Scientist: The binder covers a mostly helical surface on a MarR family transcriptional regulator from the Terrabacteria group, where exposed leucines lie among arginines.

The target is: MAADSEVPAAGADAPAALDPVIHAPARLRIMASLAGLADGDTIKFPRLQKVLGMTGGNLITHIRKLEGAGYVRSEKAGRTTTLSLTDSGRAAFHAYRQSLRDLLGSD

The starting nanobody is: QVQLVESGGGMVQPGGSLRLSCAASGFTSDDSLESWVRRAPGKGPEWVSYILEEYGLIDYADSVKGRFTISRDNAKNTLYLQMNSLKPEDTALYYCARIDLGPSSPVPVIWGQGTQVTVSS

Colleague: All structures and outcomes here are computed rather than measured, so real binding may differ. Numbering is sequential along each chain, not an antibody scheme, and residues are the binder's unless I say target. Each round alters the template, the best design so far.

Scientist: Is E54N+D100G harmful or helpful?

Colleague: Helpful, the predictions say, and this becomes the template. Position 54 in CDR2 has no steady contact either way. Position 100 in CDR3 hydrogen-bonds to target H23 through its backbone, which glycine preserves. CDR2 contacts rearrange, with Y55 gaining a hydrogen bond to target R29, but neither swap can be credited alone.

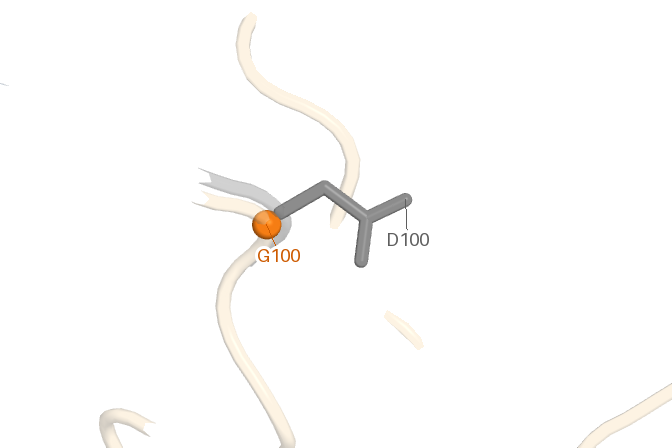
D100G, with no target residue near enough to draw; close-ups show old side chains in gray, new ones in orange and target residues in blue. Dashes in these pictures mark polar contacts in a single prediction; a bond that most other predictions lack is treated as absent in the text.

Scientist: Good or bad for binding: Y55F?

Colleague: Neither, as modelled, so the template stays. Phenylalanine loses the hydrogen bond but still lies against target R29 and target L52, suggesting the hydroxyl is dispensable.

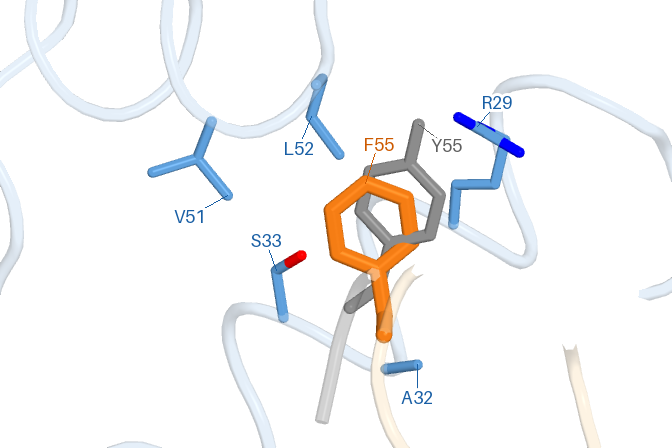
Y55F beside target R29, A32 and L52.

Scientist: How does Y55R+L57V affect recognition of the target?

Colleague: Predicted recognition suffers. Arginine replaces the ring with a positive charge close to target R29, probably causing repulsion. The shorter valine also gives up leucine's contacts with target F93 and R97. Either could matter.

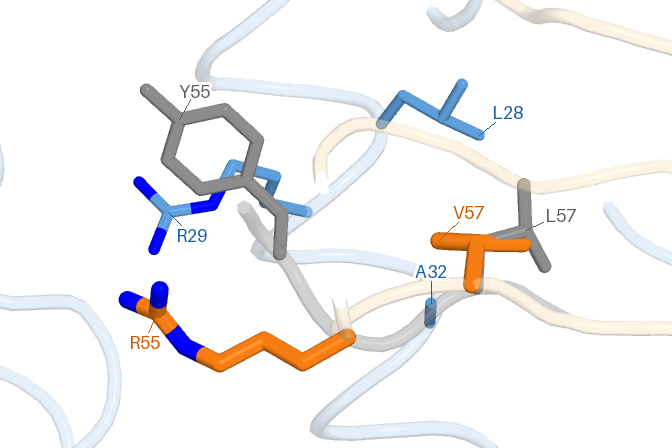
Y55R+L57V near target L28, R29 and A32, with the old binder laid onto the new pose.

Scientist: Is binding lower or higher after Y55D+L57Q?

Colleague: Much lower, by prediction. Aspartate forms a salt bridge with target R29 but loses target L52, while glutamine leaves target F93 and R97 for target A32. A matching charge apparently cannot make up for the lost hydrophobic contacts.

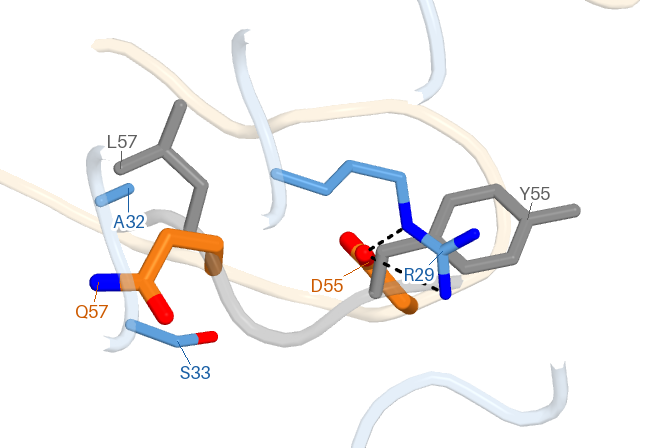
Y55D+L57Q near target R29, A32 and S33, with the old binder laid onto the new pose.

Scientist: With Y50A+Y55R+L101M+V107L, does the binder hold on any differently?

Colleague: Yes, its modelled hold is far weaker. Both CDR2 positions lose their contacts, including Y50's with target L100. In CDR3, methionine adds target H23 and A24, while L107 keeps only target L18. Removing the rings may be the main cost, though the swaps aren't separated.

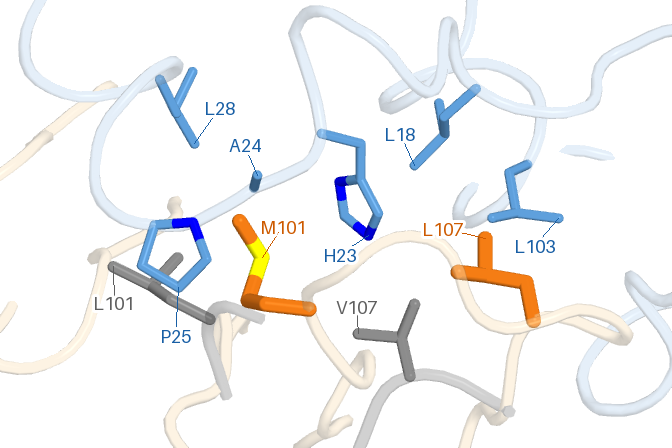
L101M and V107L among target L18, H23, P25 and L28.

Scientist: Does L52R harm or help?

Colleague: It is predicted to do great harm. This CDR2 leucine rests against target L28, a greasy neighbour that plausibly suits a charge poorly. The variant cannot be placed reliably on the target, so arginine's contacts are unknown.

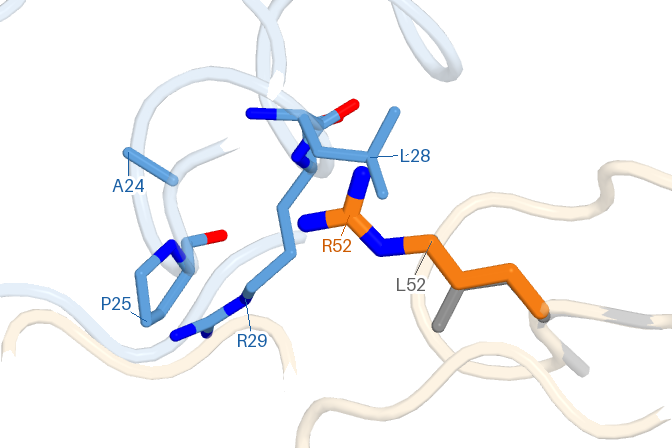
L52R laid onto the earlier pose, near target P25, L28 and R29.

Scientist: Is G56I good or bad for binding?

Colleague: Good, in the prediction, and it joins the template. Glycine has no lasting contact, whereas isoleucine reaches from CDR2 to target R29 and A32, probably covering the alanine and the arginine's hydrocarbon stem. Y55 loses its contacts, so its neighbour seems to take over.

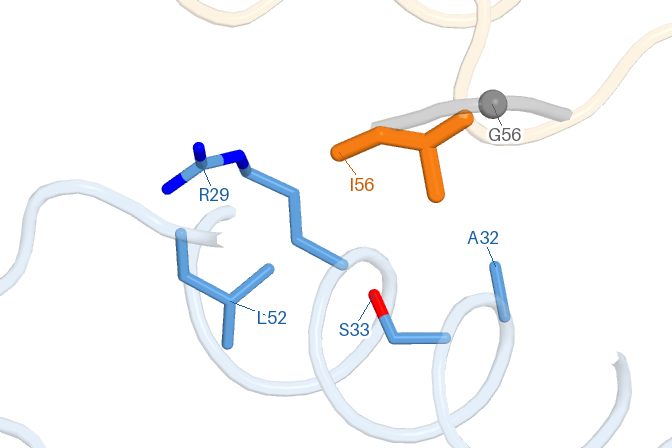
G56I beside target R29 and A32, with the old binder laid onto the new pose.

Scientist: What does D59S do to recognition?

Colleague: Recognition is expected to suffer. This CDR2 aspartate forms a salt bridge with target R97, while serine, short and uncharged, finds no steady partner. The charge pair appears useful.

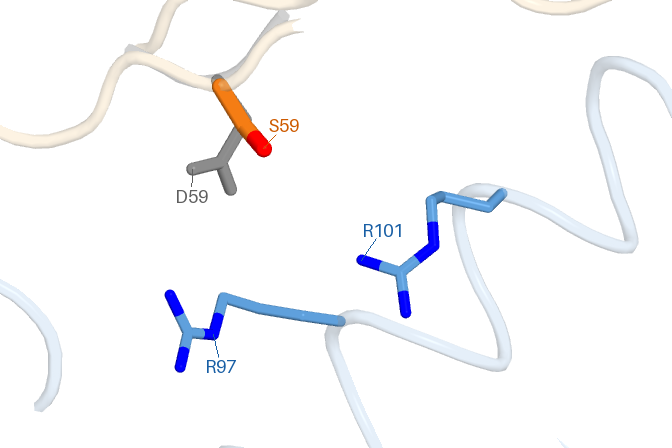
D59S near target R97 and R101.

Scientist: Is binding lower or higher with D31N+S35K+G102K+P106T?

Colleague: Computed binding is far lower. Position 31 in CDR1 loses target P25, and position 102 loses its backbone hydrogen bond to target H23, though T106 reaches target D13. K35 hydrogen-bonds to the backbone of target L100 but brings a charge against target L104, which may be costly. The blame can't be divided.

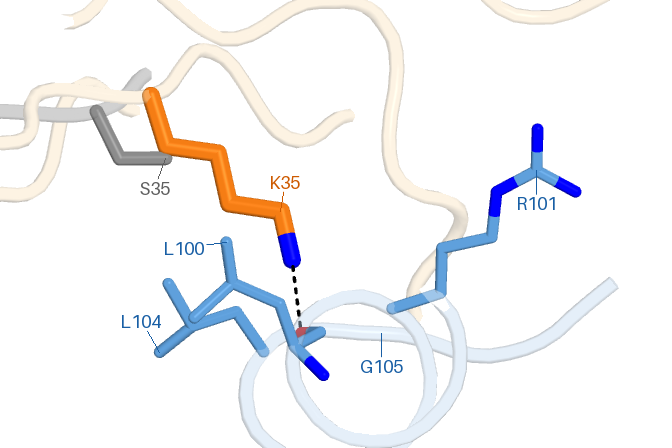
S35K beside target L100 and L104.

Scientist: Does Y50E+I56K change the binder's hold?

Colleague: Yes, the predicted hold weakens greatly. Glutamate trades target L100 for salt bridges with target R97 and R101, and lysine loses isoleucine's contacts. The binder shifts, separating L33 from target L100 and W47 from target L104. Again, new charge pairs seem a poor exchange for hydrophobic contact.

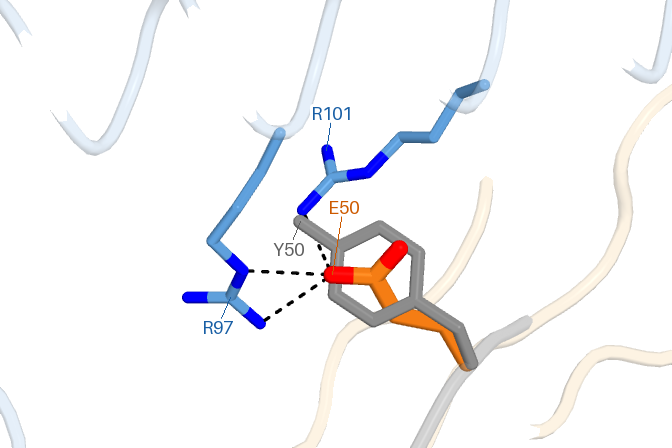
Y50E with target R97 and R101, the old binder laid onto the new pose.

Scientist: Is P108E harmful or helpful?

Colleague: Neither, by prediction, so the template keeps proline. Neither residue steadily touches the target from this CDR3 position. G102's backbone hydrogen bond to target H23 disappears without evident cost.

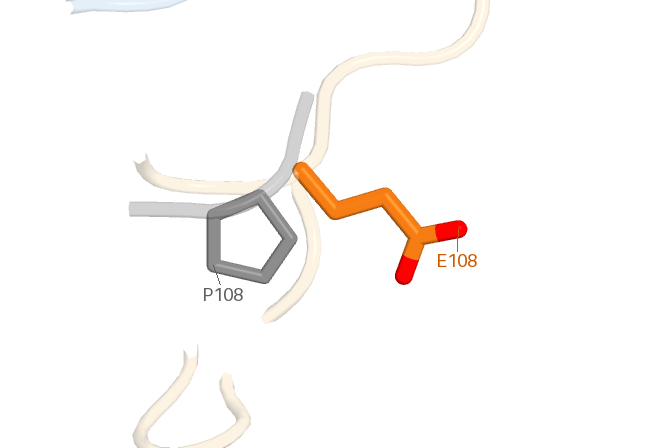
P108E, with no target residue close enough to show.

Scientist: Good or bad for binding: Y50K?

Colleague: Very bad, as computed. Lysine still touches target L100, but framework W47 loses target L104, despite gains elsewhere. I infer that a broad ring suits this spot, and that positive charge sits poorly near target R97 and R101.

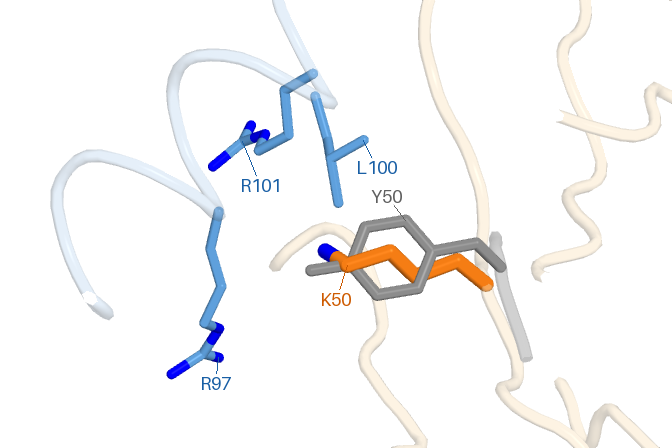
Y50K among target R97, L100 and R101.

Scientist: Can you help me understand how P106I affects recognition?

Colleague: Modelled recognition suffers. Neither residue has a steady target contact, so the contacts don't explain it. Perhaps proline's rigidity helps shape CDR3.

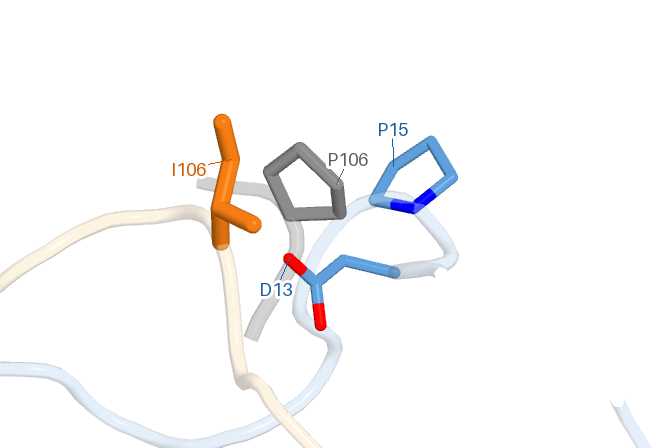
P106I near target D13 and P15.

Scientist: Lower or higher binding after D31G+Y50V+G100P+P106T?

Colleague: Lower, the predictions suggest. The smaller residues at 31 and 50 only graze target P25 and L100, respectively. P100 keeps the backbone bond to target H23, and T106 just brushes target P15. Thinner packing is a plausible cause, with no single swap isolated.

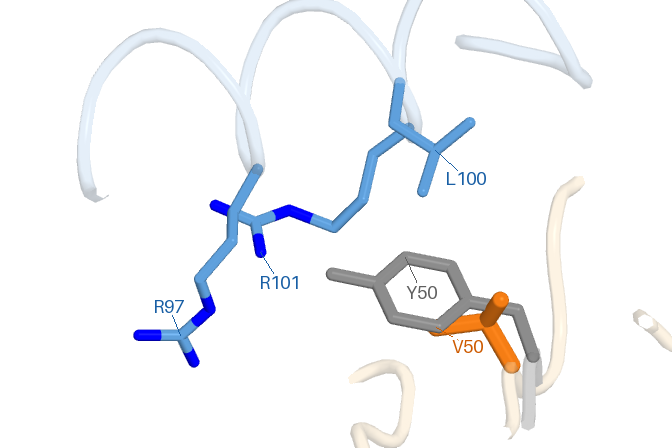
Y50V beside target R97, L100 and R101.

Scientist: If we bring in S29F+I56G+G100P+S105P, is the hold any different?

Colleague: Yes, it is expected to loosen. Positions 29 and 105 make no steady contact before or after, and the bond to target H23 survives. Glycine at 56 surrenders target R29 and A32, undoing an earlier gain, which makes it the likeliest cause.

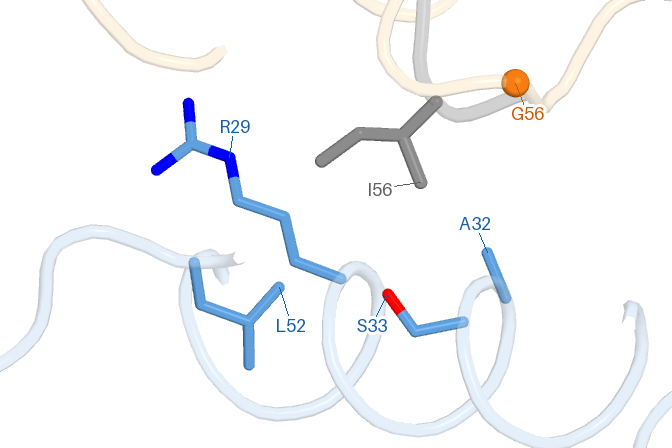
I56G near target R29, A32 and S33.

Scientist: Harmful or helpful: V107L?

Colleague: Harmful, as modelled. Leucine keeps valine's contacts with target L18 and L103 and adds target H23, so lost contact isn't the explanation. The compact valine may simply fit CDR3 better.

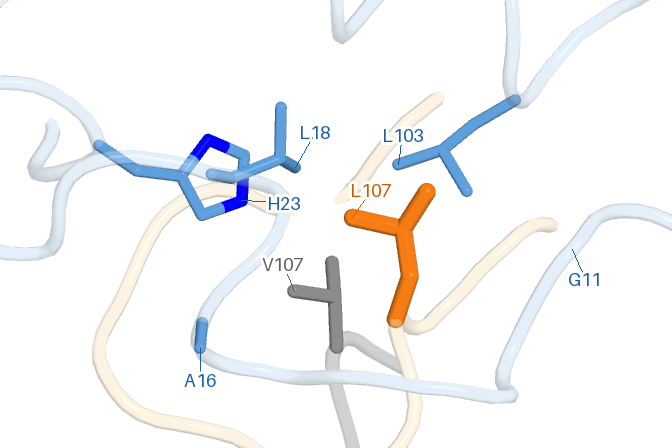
V107L among target L18, H23 and L103.

Scientist: Is D31V+S35L good or bad?

Colleague: Bad for predicted binding. Valine retains target P25, and leucine meets target L104, which serine only skims. However, framework P45 loses target G105 and V107 loses target L103. Added bulk may disturb the neighbouring fit, or the lost acid may matter.

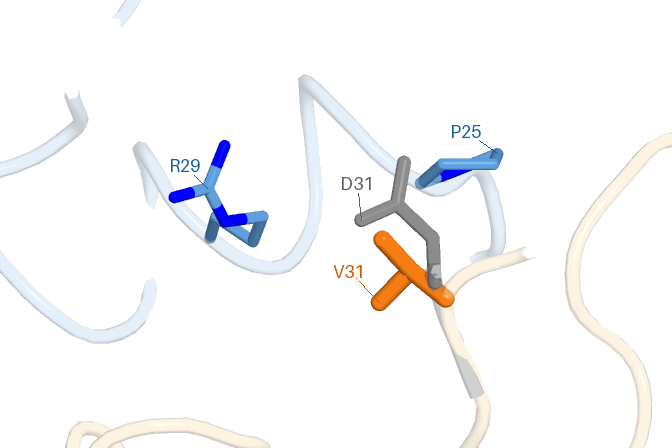
D31V beside target P25 and R29.

Scientist: How does recognition respond to S32Y+E53D+N54E+P108E?

Colleague: Predicted recognition improves, and all four enter the template. D53 in CDR2 forms a salt bridge with target R29, where the longer glutamate has no steady contact. Y32, E54 and E108 have no steady partners. Elsewhere, D30 gains a backbone hydrogen bond to target R29, while I56 loses target A32. Engaging that arginine plausibly helps, but only P108E has a round to itself, with no clear effect.

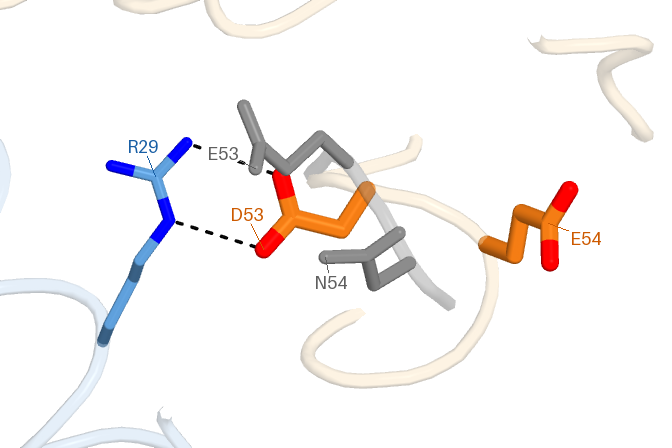
E53D and N54E near target R29.

Scientist: Which design is best overall?

Colleague: That one, combining S32Y+E53D+G56I+D100G+P108E, with position 54 back at its original glutamate. It is predicted to bind far better than the start, with a confidently modelled interface.

Its sequence is: QVQLVESGGGMVQPGGSLRLSCAASGFTSDDYLESWVRRAPGKGPEWVSYILDEYILIDYADSVKGRFTISRDNAKNTLYLQMNSLKPEDTALYYCARIGLGPSSPVEVIWGQGTQVTVSS

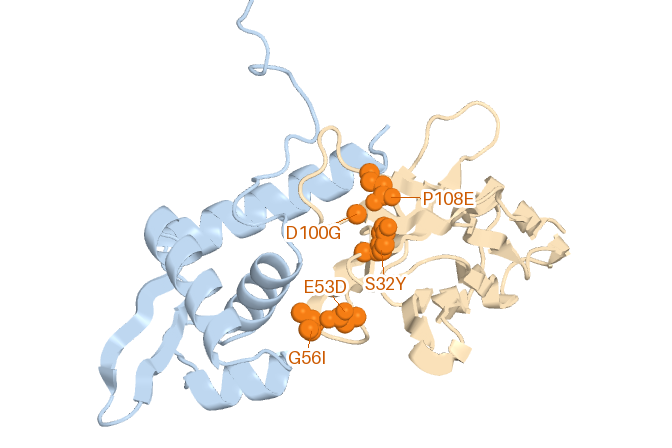
The final complex, target in pale blue and binder in pale orange, with side chains that differ from the start as orange spheres.

Scientist: So what does this target want from a binder?

Colleague: The predictions favor hydrophobic cover for its leucines: L33 and aromatic Y50 on target L100; V37, W47 and I99 on target L104; L52 and L101 on target L28; and compact V107 on target L18. L57 covers target F93, and I56 lies against target R29. Around these, they favor acids, with D31 and D53 pairing with target R29 and D59 with target R97. Position 100 needs only its backbone to reach target H23.

They disfavor positive charge at 50 or 52, removing the acid at 59, leucine at 107 and isoleucine in place of P106. Salt bridges look most useful when they add to the hydrophobic contacts instead of replacing them.